Engineer: What is the target?

Analyst: An HxlR family transcriptional regulator from Pseudomonadota, possibly just one domain of it.

Engineer: The target sequence is MRTEMTATSEREVPMPRRPEVCPVEDWLSFLGHRWNALVLWQLSAGPKRHGDLMARLPGITAKVLSERLDGLSRRGLVERDAVAAFPRGVVYSLTSGGRQVVAILDQFETLPQSFARLDAAL

The starting antibody Fv, numbered sequentially along each chain, is VH: EVQLVESGGGLVQPGGSLRLSCAASGFTYSYYYDHWVRQAPGKGLEWVASIDPENGITSYADSVKGRFTISADTSKNTAYLQMNSLRAEDTAVYYCARSLPTLFSLLAGKPLARFQYWGQGTLVTVSS VL: DIQMTQSPSSLSASVGDRVTITCRASQSVAFFLAWYQQKPGKAPKLLIYSADKLQSGVPSRFSGSRSGTDFTLTISSLQPEDFATYYCQQYFELPLTFGQGTKVEIK

Where does it sit?

Analyst: Against helical surfaces around target W41 and D106, and the loop through E109 and P112. Binder residues are labelled heavy or light; all others are the target's. Every structure and binding effect here comes from a model, with no assay behind it.

Engineer: The first step pairs heavy L103I with heavy L112V. The leucines, both in CDR-H3, contact L105 and F108, and W41, respectively. Is binding predicted to improve?

Analyst: No, it drops sharply, with no reliable pose. Both replacements branch nearer the backbone, which may spoil the fit.

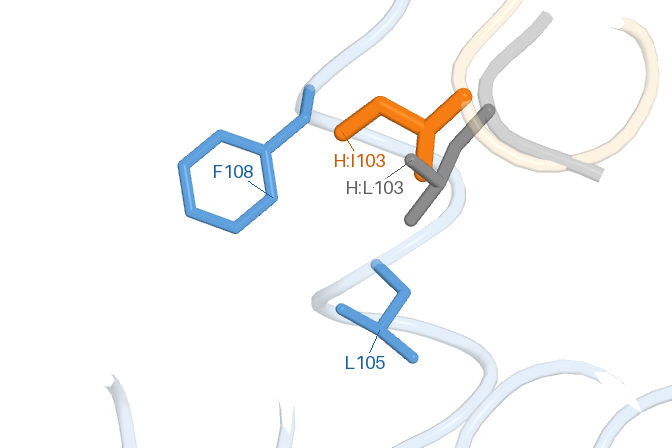
Heavy L103I beside target L105 and F108, with the old side chain gray, the new orange and target residues blue. Here and below, any dashes link polar atoms that lie close in one sampled model; the text goes by what most predictions agree on, which may be fewer bonds.

Engineer: Take heavy F104W with light F92I. Heavy F104 lies against W41, V102, L105 and D106; light F92, in CDR-L3, against W41, Q42 and A45. Does the variant retain less predicted affinity than the current lead?

Analyst: Yes, far less, and its placement is uncertain. Added bulk or a lost ring near W41 could be responsible.

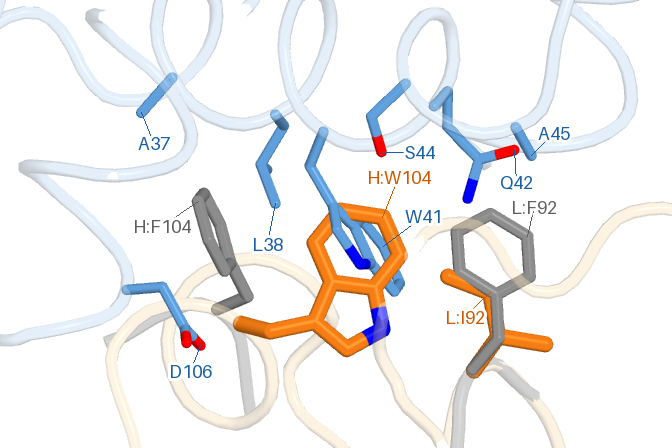
Heavy F104W and light F92I overlaid on the earlier pose, near target W41, Q42 and D106.

Engineer: Heavy Y29, in CDR-H1, rests on P112. Is heavy Y29K neutral in the model, alongside heavy F104Y at that W41 contact?

Analyst: No, the pair is very detrimental, leaving no trustworthy pose. Lysine removes a ring, while tyrosine may push a hydroxyl into greasy surroundings.

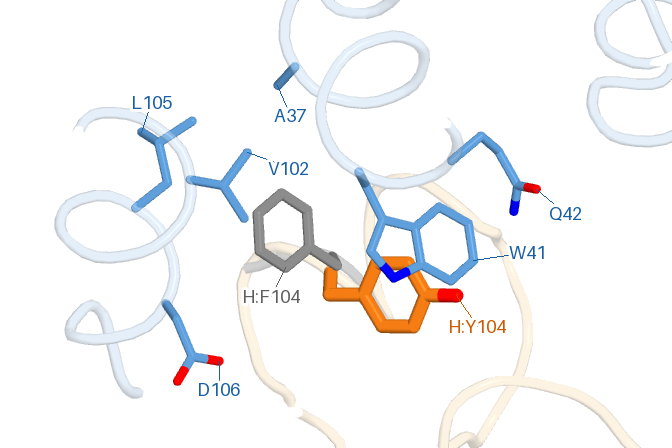
Heavy F104Y overlaid on the earlier pose, near target W41, V102 and L105.

Engineer: Heavy P101 grazes E109, and light S28, in CDR-L1, touches A45 and hydrogen-bonds to its backbone. Describe the modelled binding with heavy P101E and light S28M.

Analyst: Much weaker than the current lead's, without a settled pose. Glutamate might repel E109 and loosen the loop, and methionine may be too long.

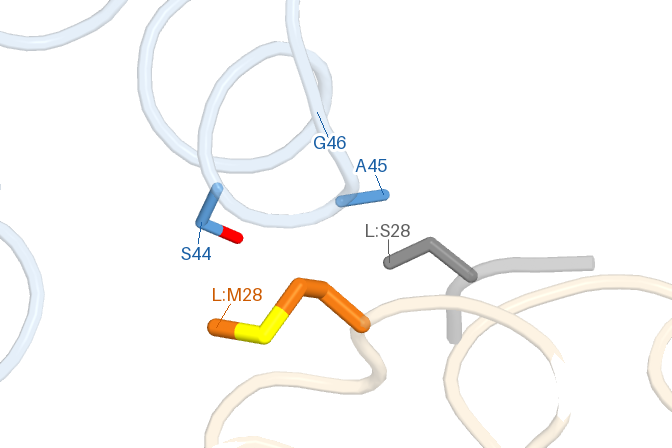
Light S28M beside target S44, A45 and G46.

Engineer: Heavy L107 contacts L38 and makes a backbone hydrogen bond to R34; heavy R114 forms a salt bridge with E109. What predicted consequence do heavy L107Y and heavy R114N have?

Analyst: Binding becomes far weaker, with no dependable pose. Asparagine cannot keep the charge pair, and tyrosine may fit leucine's space poorly.

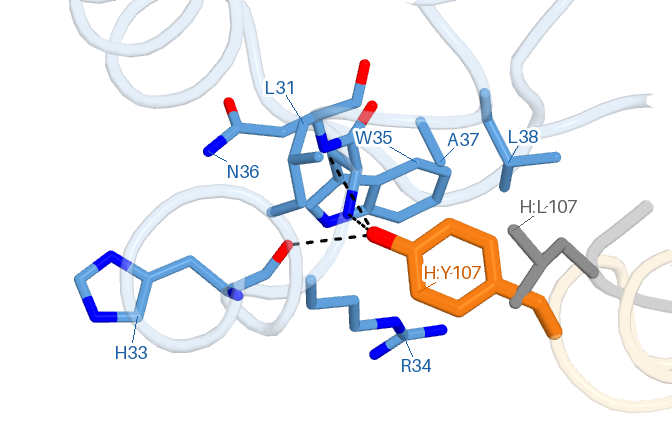
Heavy L107Y near target R34, A37 and L38.

Engineer: Consider heavy L107K, at the same R34 and L38 contact, with light F31Y, whose phenylalanine meets V102 and D106. Would one expect poorer binding?

Analyst: Yes, much poorer binding is expected, and the pose is unresolved. Lysine near R34 could be repelled, though the added hydroxyl may also matter.

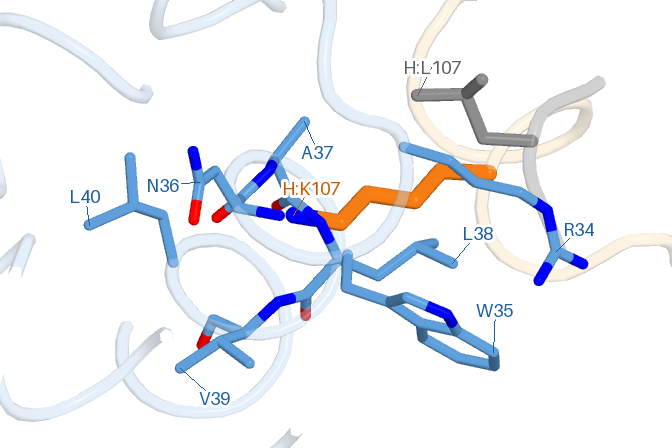
Heavy L107K overlaid on the earlier pose, near target R34 and L38.

Engineer: Heavy S30 just brushes Q113, and light E93 forms a salt bridge with R56. Do heavy S30L and light E93Y enhance predicted binding?

Analyst: No, they greatly reduce it, and no convincing pose emerges. Losing the charge partner for R56 is one plausible cause.

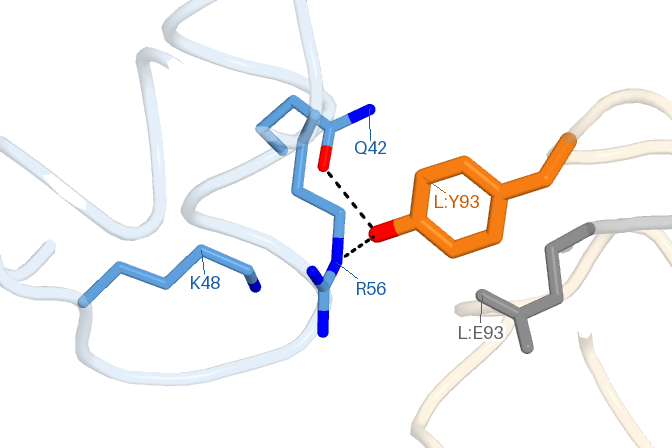
Light E93Y near target Q42, K48 and R56.

Engineer: Heavy Y29 touches P112, and heavy A108 touches W41. Does heavy Y29F with heavy A108Q retain less modelled affinity?

Analyst: Yes, far less, with no firm placement. The missing hydroxyl or a polar amide against W41 might explain it.

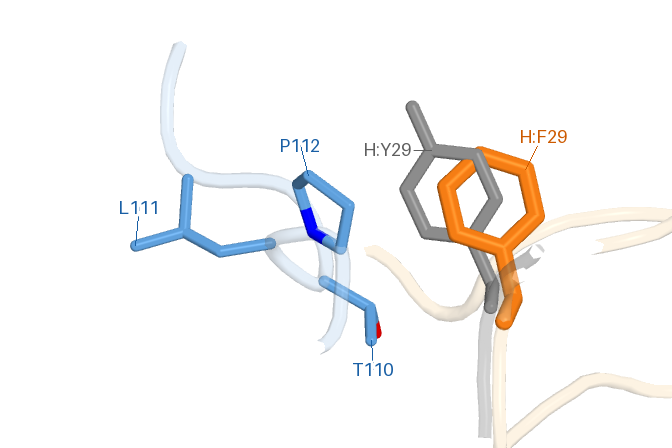
Heavy Y29F overlaid on the earlier pose, near target T110, L111 and P112.

Engineer: Heavy F104L changes the ring meeting W41, V102, L105 and D106, while heavy R114Y replaces E109's partner. Is that predicted to be neutral?

Analyst: No, strongly detrimental, with no credible pose. Both uncharged replacements at heavy 114 accompany large losses, suggesting the charge matters. The starting design is still the current lead.

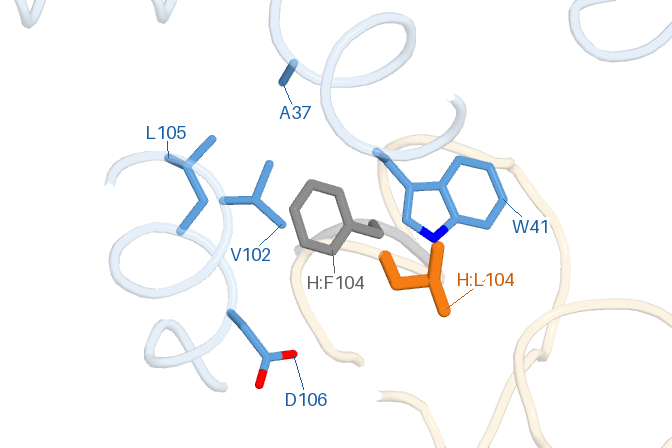
Heavy F104L overlaid on the earlier pose, near target W41, L105 and D106.

Engineer: Heavy K110 has no stable contact, and heavy R114 pairs with E109. How does heavy K110R with heavy R114K compare in the model?

Analyst: It binds more tightly and becomes the current lead. Heavy K114 keeps the salt bridge. Heavy R110 lies against W41 and hydrogen-bonds to the R56 backbone, while heavy F104 adds contact with A37. Arginine's flat, charged tip plausibly suits the tryptophan ring, though neither mutation is tested alone.

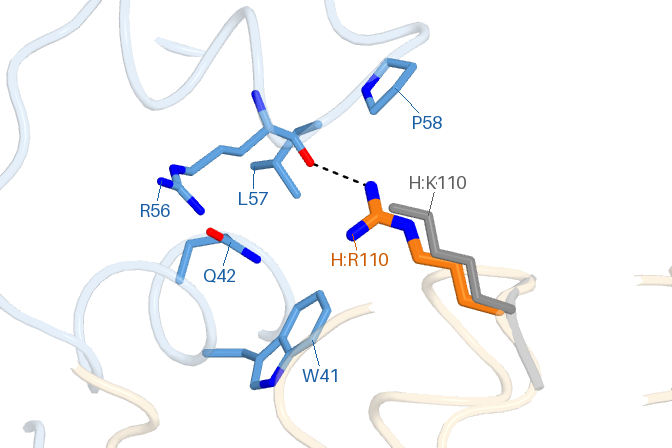
Heavy K110R near target W41 and R56.

Engineer: Heavy L107 now contacts R34 and L38, keeping its backbone bond, and light A30 meets S44 and A45. What do heavy L107W and light A30L do to predicted binding?

Analyst: It becomes far weaker, with no reliable pose. Both add bulk, so crowding seems possible.

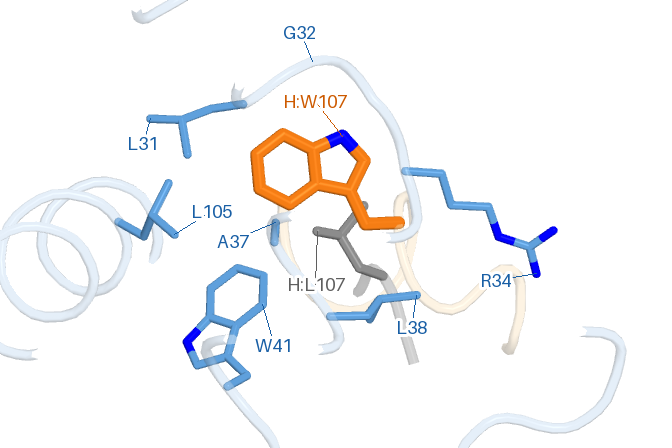
Heavy L107W near target R34, L38 and W41.

Engineer: In the current lead, heavy Y29 covers T110, L111 and P112, and heavy A108 touches W41. Would one anticipate weaker binding from heavy Y29F with heavy A108L?

Analyst: Yes, the prediction is far weaker. Heavy L108 still meets W41, but heavy F29 has no lasting contact. Heavy R110 loses its R56 bond, and light F92 leaves Q42. The tyrosine hydroxyl may help position CDR-H1, although the contacts don't show how.

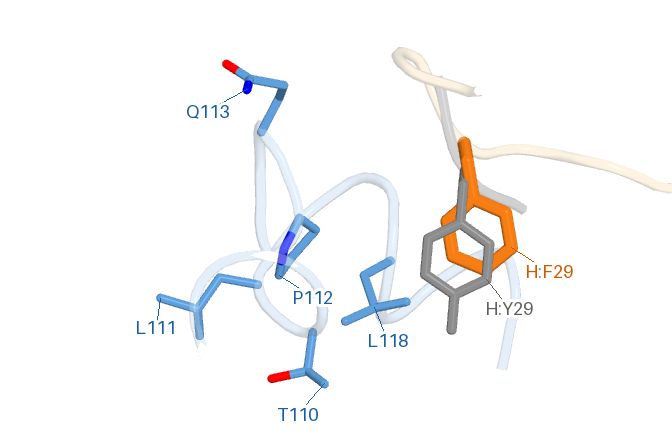
Heavy Y29F near target T110, L111 and P112.

Engineer: Heavy F104 contacts A37, W41, V102, L105 and D106, while light Y91 holds no regular contact. Does heavy F104L with light Y91R enhance modelled binding?

Analyst: Yes, and both carry forward. Light R91 forms a salt bridge with D106. Heavy L104 keeps W41, L105 and D106 and bonds backbone to backbone with L105. Heavy Y31 and heavy P101 gain backbone hydrogen bonds with T110, and heavy L100 meets E109. Heavy L107 leaves L38, heavy R110 loses its R56 bond, and light S50 its D106 bond. The new charge pair and a reseated loop probably outweigh those losses. Heavy F104L's earlier result may therefore reflect its partner mutation.

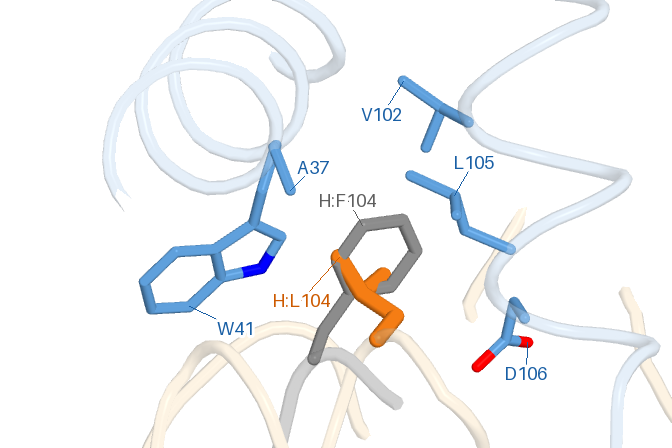
Heavy F104L near target W41, L105 and D106.

Engineer: Heavy A108 now only skims L38 and W41; light S28 still touches A45 and bonds to its backbone. Does heavy A108L with light S28A retain less predicted affinity?

Analyst: No, it holds more and becomes the current lead. Heavy L108 nestles against A37, L38 and W41, with a backbone hydrogen bond to R34. Light A28 keeps the A45 contact without the bond. Heavy L104 leaves W41, and light F32 loses a V102 contact. Leucine likely fills a nonpolar gap, so its earlier loss may reflect heavy Y29F or the different background.

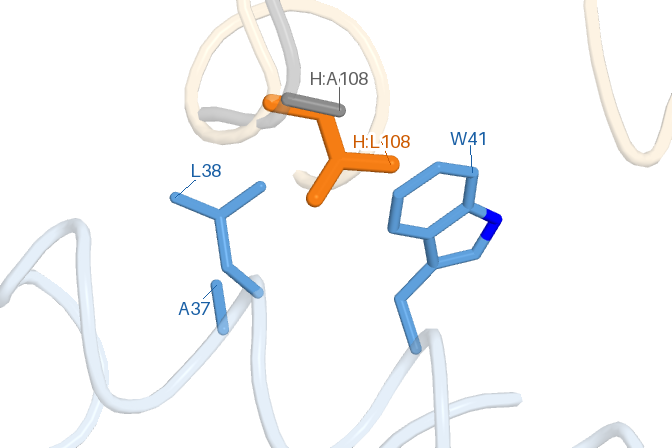
Heavy A108L beside target A37, L38 and W41.

Engineer: Which design is best overall?

Analyst: That one, carrying heavy F104L, A108L, K110R and R114K with light S28A and Y91R. Its predicted binding is far better than the start's, and its interface is modelled with confidence.

Its sequence is VH: EVQLVESGGGLVQPGGSLRLSCAASGFTYSYYYDHWVRQAPGKGLEWVASIDPENGITSYADSVKGRFTISADTSKNTAYLQMNSLRAEDTAVYYCARSLPTLLSLLLGRPLAKFQYWGQGTLVTVSS VL: DIQMTQSPSSLSASVGDRVTITCRASQAVAFFLAWYQQKPGKAPKLLIYSADKLQSGVPSRFSGSRSGTDFTLTISSLQPEDFATYYCQQRFELPLTFGQGTKVEIK

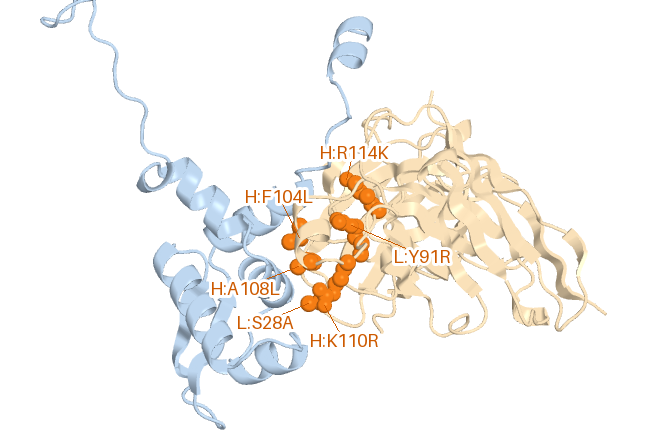
The final complex, with the target pale blue, the binder pale orange and side chains differing from the start as orange spheres.

Engineer: What does this target want from a binder?

Analyst: The predictions favor surrounding W41 with leucines at heavy 108 and 112, arginine at heavy 110, and phenylalanines at light 32 and 92. Leucines at heavy 103 and 104 suit L105, and another at heavy 107 sits by R34. Positive charges at light 91 and heavy 114 complement D106 and E109. Tyrosine at heavy 29 covers T110 to P112, and small residues at light 28 and 30 fit A45 and S44.

They disfavor larger aromatics at heavy 104, aromatics or lysine at heavy 107, uncharged residues at heavy 114, and replacing heavy Y29. Every step changes two residues, so each preference remains an inference.